# Reshaping a nanobody interface against an abasic site processing protein

The target was an abasic site processing protein from Flavobacteriaceae, or possibly one domain of it. The nanobody's site consisted mostly of loops, with a few helix and strand residues, and mixed aromatic, polar and positively charged side chains. All structures and binding outcomes described here were computed, not measured.

Target sequence: MCYNTKISREAAEIQIWAAIGFPLASEFKPANQISGFSFPKTPVITNELDEIQLLHWGVFPYNNKERPNLLNARVETLEEKRSFKDICNNRCLIIVDGFYEWKQLGKQKIKHEIGFKNQLFALAGIFSTKENYKSYAIITTEAKGIMRTIHNTKLRMPIAFNSKEKMNDWLHGKNEVGDYDFTYVSDSYQEELFL

Starting nanobody: QVQLQESGGGLVQAGGSLRLSCAASGRTSSIYVMGWFRQAPGKEREFVATIEWFGGNTYYTDSVKGRFTISRDNAKNTVYLQMNSLKPDDTAVYYCAAFVEPDDDEDPDDLYTYWGQGTQVTVSS

Residues are numbered sequentially along each chain, not by an antibody scheme. Each step mutated the working design, meaning the best design up to that point.

## Step 1: F99M

In the binder's CDR3, F99 rested against target F37 and F39. Replacing it with methionine gave a far poorer predicted binder, and the mutation was dropped. No reliable pose emerged, but a flexible chain may have been a poor substitute for a flat ring among aromatic neighbours.

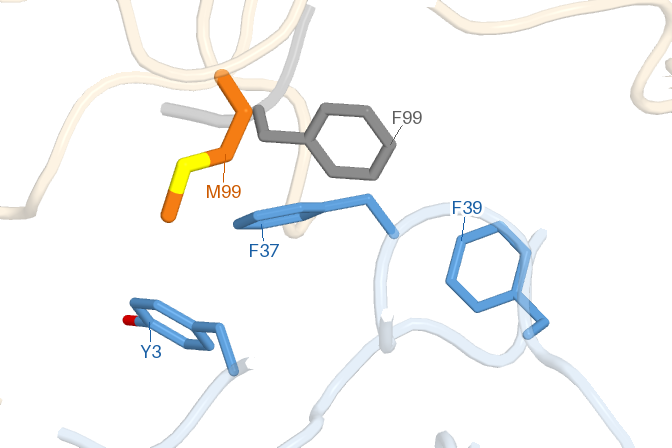
Binder F99M, with the old side chain in gray, the new one in orange, and target Y3, F37 and F39 in blue. These views use one predicted model apiece and draw its polar contacts as dashes; the text follows the consensus of the predictions, so the two can differ.

## Step 2: T113E

T113, also in CDR3, touched target N69 and hydrogen-bonded to it. With glutamate there, predicted binding was reduced, so threonine stayed. E113 found no steady partner, and the pose shifted, separating binder F99 from target F39. The longer side chain probably fitted less readily beside target N69.

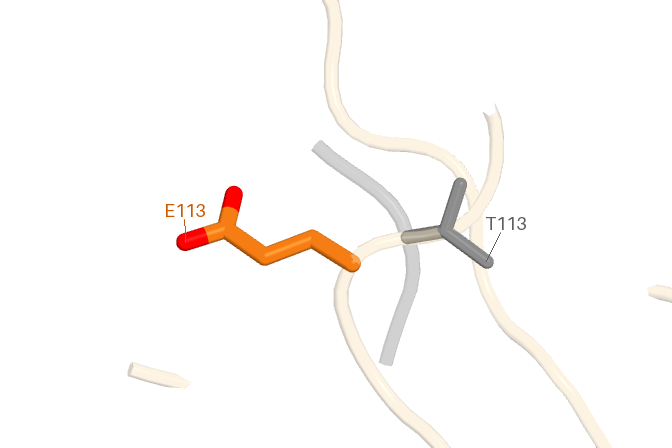
Binder T113E, with the old binder laid onto the new pose and no target residue near enough to draw.

## Step 3: G56L and L111H

G56 in CDR2 only grazed target L193, while L111 in CDR3 lay against target Y3 and F37. The double mutant was predicted to bind far worse and was discarded. It could not be placed with confidence. A polar histidine may have suited the hydrophobic contact badly, though the two mutations were not tested separately.

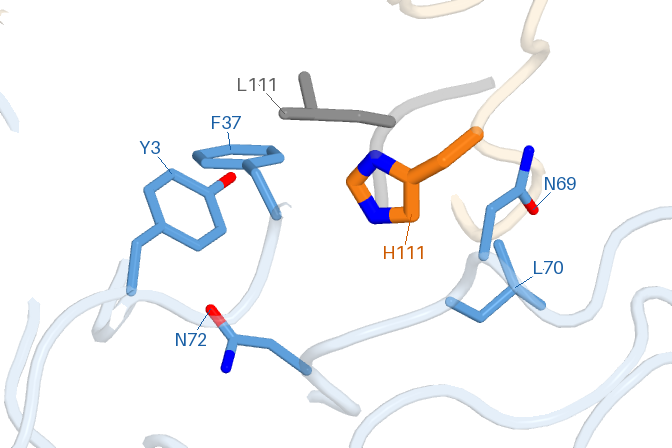
Binder L111H with target Y3, F37, N69, L70 and N72.

## Step 4: D103S and P108L

Within CDR3, D103 had no lasting target contact, and P108 touched target L70. Predicted binding was improved, and both mutations entered the working design.

Binder L108 reached target Y62 as well as L70, while S103 remained without a partner. Elsewhere, binder D107 gained a salt bridge to target K81. Leucine's greater hydrophobic reach is a plausible explanation, although a contribution from D103S cannot be excluded.

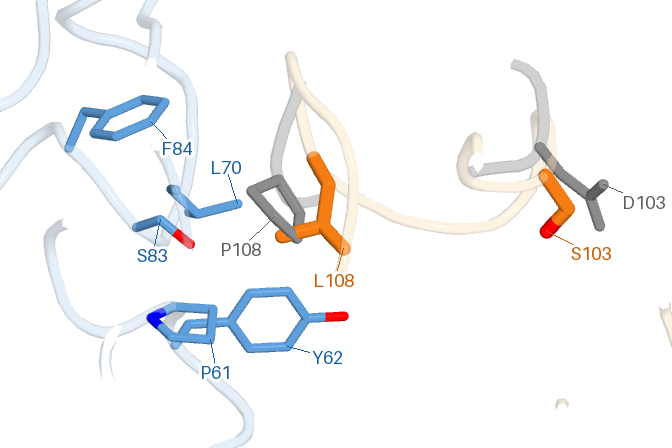
Binder P108L and D103S with target P61, Y62, L70, S83 and F84.

## Step 5: F99V, D107R and D110V

Binder F99 sat against target F37 and F39, and binder D107 formed salt bridges with target K81 and R82. Binder D110 hydrogen-bonded to target Y3 and the backbone of target L71 and N72. By the model, this variant was far less likely to bind, and it was set aside.

There was no dependable pose to inspect. Removing a ring, putting a positive charge near two others and losing a hydrogen-bond acceptor could each have been costly.

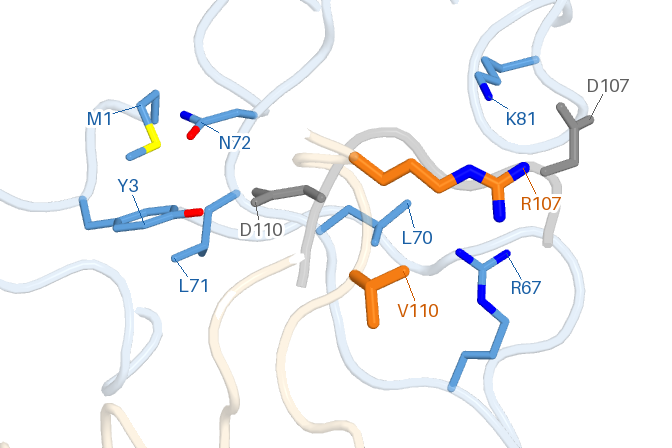
Binder D110V and D107R with target residues including Y3, L71, N72 and K81.

## Step 6: Y32W and Y59L

Y32 in CDR1 leaned on target Y3 and F37. Y59 in CDR2 touched target S35 and hydrogen-bonded to the backbone of target Q33. The pair of mutations was far inferior by the score and was not kept.

Binder W32 made no steady contact despite its larger ring, and L59, lacking a hydroxyl, only brushed target N4, Q33 and S35. Either loss may have mattered.

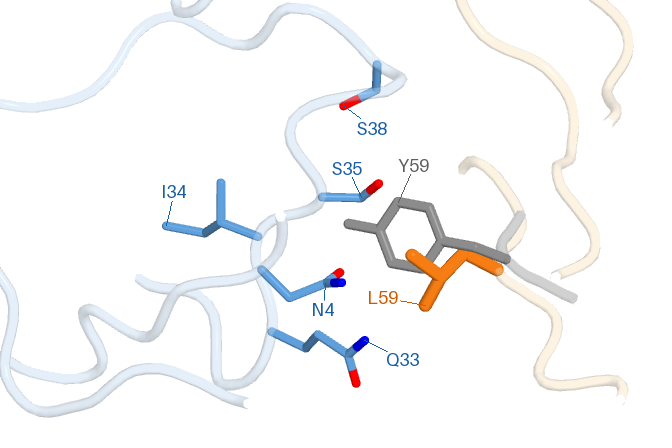
Binder Y59L with target N4, Q33, I34, S35 and S38.

## Step 7: Y32D, D110E and L111I

All three original binder residues met target Y3. Y32 and L111 also touched target F37, while D110 bonded to the backbone of target L71 and N72. Predicted binding was greatly reduced, leaving the working design as it was. No trustworthy pose resulted. Putting aspartate against aromatic rings may have hurt, but no single mutation could be blamed.

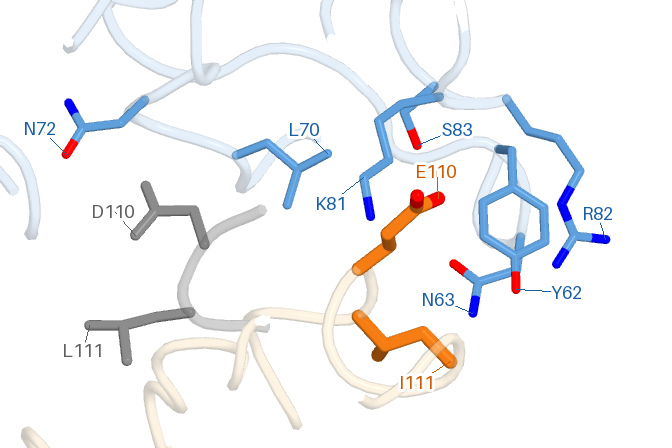
Binder D110E and L111I, with the variant laid onto the earlier pose, and target residues including Y62, L70, N72 and K81.

## Step 8: N57T

N57 in CDR2 formed a hydrogen bond with target Q190. The threonine variant was a poorer predicted binder and was not adopted. T57 had no stable contact, and binder Y112 lost its hydrogen bond to target N64. Threonine was perhaps too short to reach the old partner.

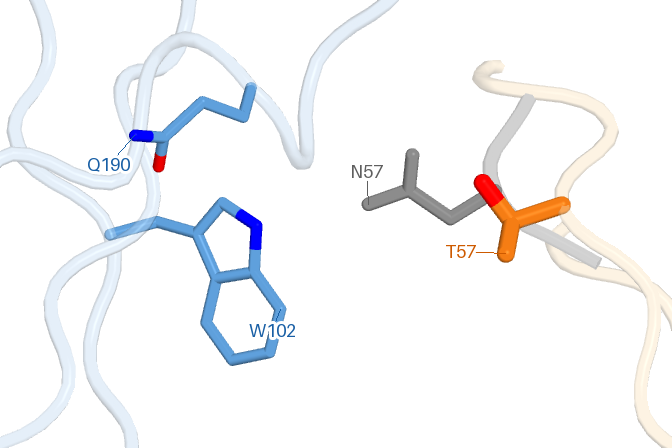
Binder N57T with target W102 and Q190.

## Step 9: Y32L, Y59F and D107E

Binder Y32 contacted target Y3 and F37, binder Y59 bonded to the target backbone at Q33, and binder D107 paired with target K81 and R82. The triple mutant was predicted to bind worse and was dropped.

In a shifted pose, binder L32 kept both aromatic partners, F59 touched the target without the hydrogen bond, and E107 only skimmed target K81. Preserving the charge had not preserved the salt bridges, which may explain part of the decline.

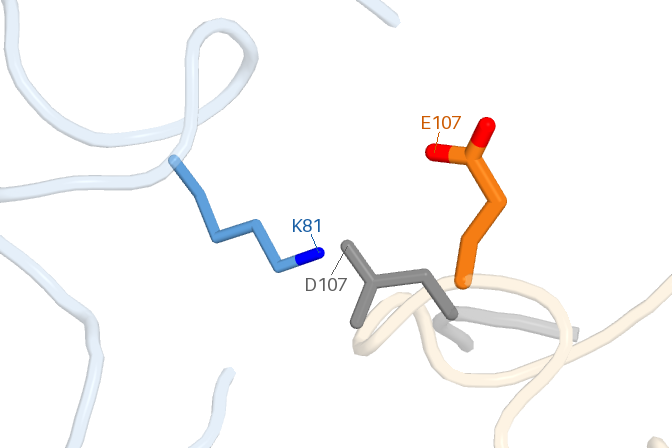
Binder D107E with target K81, the old binder laid onto the new pose.

## Step 10: F99Q and T113V

Binder F99 lay against target F37 and F39, and binder T113 against target N69. Mutating both made a far poorer predicted binder, so neither change was retained.

The nanobody moved, with Q99 meeting target Y3 and F37, and V113 meeting target F37 and P68. Binder Y32 lost both its aromatic partners. The new contacts apparently did not make up for the disturbed aromatic cluster.

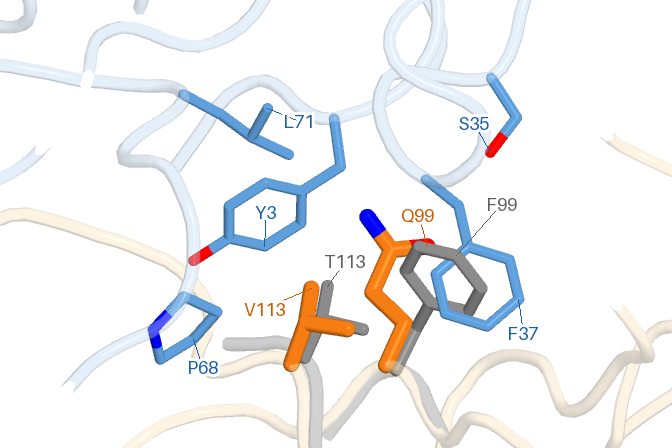
Binder F99Q and T113V with target Y3, S35, F37, P68 and L71, the old binder laid onto the new pose.

## Step 11: L111F

Binder L111, which nestled against target Y3 and F37, became phenylalanine. By the score the result was far inferior, and leucine stayed. F111 touched the same two rings, but the pose changed and binder Y59 lost its backbone bond to target Q33 and its contact with target S35. The bulkier side chain may have fitted only by displacing the nanobody.

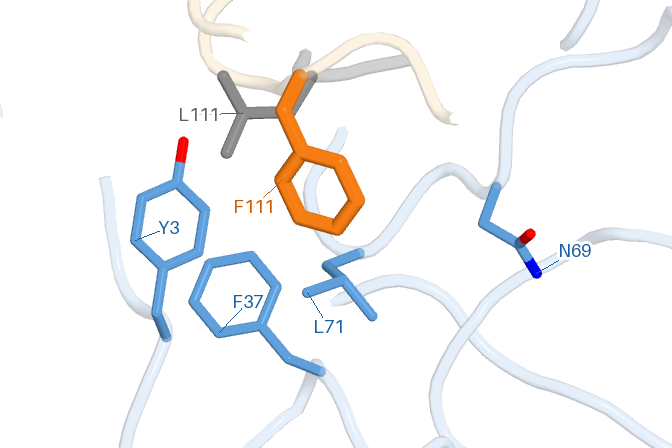
Binder L111F with target Y3, F37, N69 and L71.

## Step 12: L111A

The same leucine, in contact with target Y3 and F37, was changed to alanine. This variant was predicted to bind far worse and was rejected. In an altered pose, A111 scarcely reached target F37 and L70. A methyl group was probably too small to fill the space.

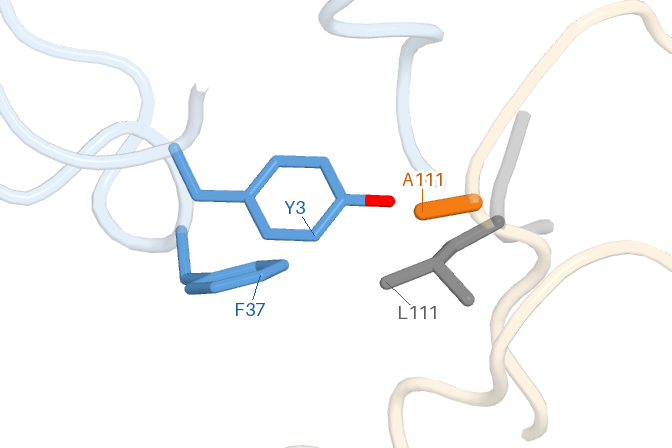
Binder L111A with target Y3 and F37.

## Step 13: G55N, N57T and Y112R

In CDR2, G55 grazed target E191, E192 and L193, and N57 bonded to target Q190. In CDR3, Y112 touched target P61, N63, N64 and N69, with a hydrogen bond to N64. The combination was a better predicted binder and became the working design.

Binder N55 and T57 had no steady contacts, and R112 only brushed target P68. Binder framework residues R45 and W115 now met target Y62, and R45 no longer sat beside target R67. Relief of that like-charge repulsion may have helped, but the mutated residues' own contacts did not explain the gain. Since N57T alone had been unfavorable, it may simply have been carried by its companions.

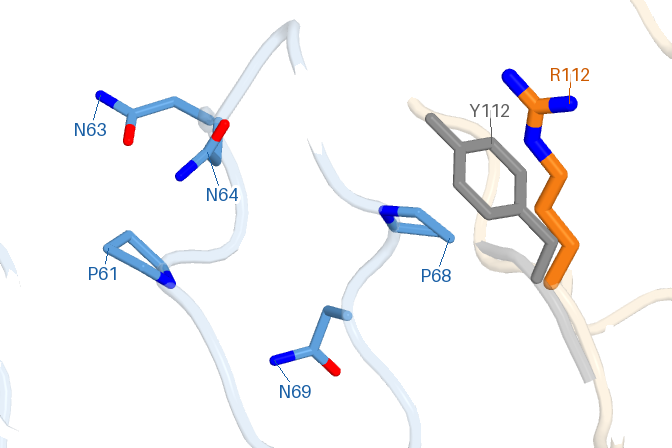
Binder Y112R with target P61, N63, N64, P68 and N69.

## Step 14: L111I

Binder L111, still against target Y3 and F37, was exchanged for its isomer. The variant was superior by the score and became the working design.

I111 kept both partners, while binder T113 gained contact with target F39 and N69. Isoleucine has the same size but branches closer to the backbone, which may have let CDR3 settle more snugly. This mutation had also been part of step 7, a reminder that a group's outcome is no verdict on each member.

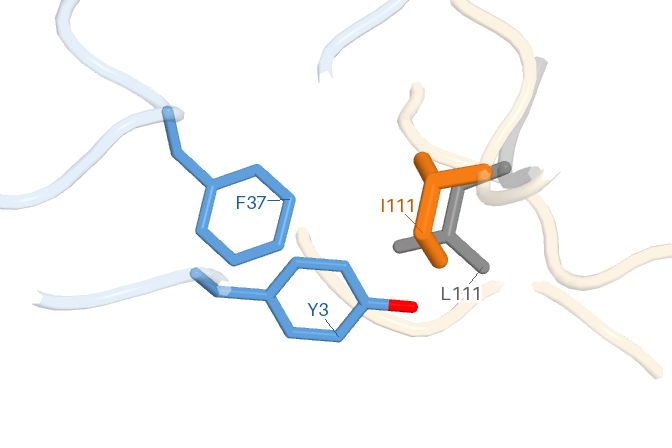
Binder L111I with target Y3 and F37.

## Step 15: D110E and T113E

Binder D110 hydrogen-bonded to target Y3 and touched target N72. Binder T113 lay against target F39 and N69, bonding to the latter's backbone. With two glutamates, binding was far less likely by the model, and both were discarded.

In a shifted pose, E113 formed a salt bridge with target R67 and a hydrogen bond to target N69, but E110 touched only target L70. Losing the bond to target Y3 may have outweighed those gains.

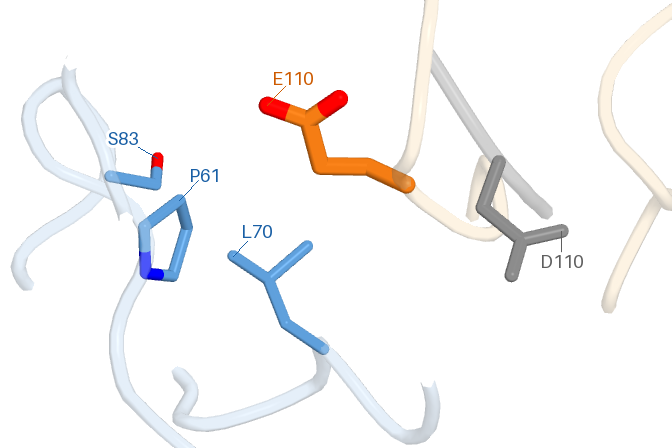
Binder D110E with target P61, L70 and S83, the old binder laid onto the new pose.

## The final design

The best design came from step 14 and carried G55N, N57T, D103S, P108L, L111I and Y112R. It was predicted to bind far better than the starting nanobody, with a confidently modelled interface.

Final sequence: QVQLQESGGGLVQAGGSLRLSCAASGRTSSIYVMGWFRQAPGKEREFVATIEWFNGTTYYTDSVKGRFTISRDNAKNTVYLQMNSLKPDDTAVYYCAAFVEPSDDEDLDDIRTYWGQGTQVTVSS

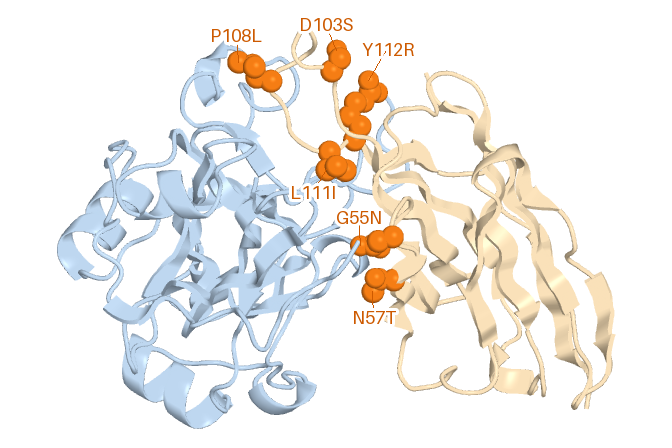
The final complex, with the target in pale blue, the binder in pale orange and the mutated side chains as orange spheres.

## What this target wants from a binder

The predictions favored a hydrophobic cluster around target Y3, F37 and F39, supplied by binder Y32, F99 and a medium-sized aliphatic residue at 111. Isoleucine did best there, whereas alanine and phenylalanine both did badly. Every variant replacing F99 fared far worse. Leucine at binder 108 was also favored, though tested only alongside D103S.

Around this cluster, the predictions favored short polar binder residues: D107 facing target K81, D110 bonding to target Y3, and T113 beside target N69. Variants that put glutamate at these positions all lost ground, though most carried other mutations too. The modelling therefore argued against lengthening these side chains, reversing the charge at binder 107, or disturbing the aromatic cluster in exchange for new contacts elsewhere.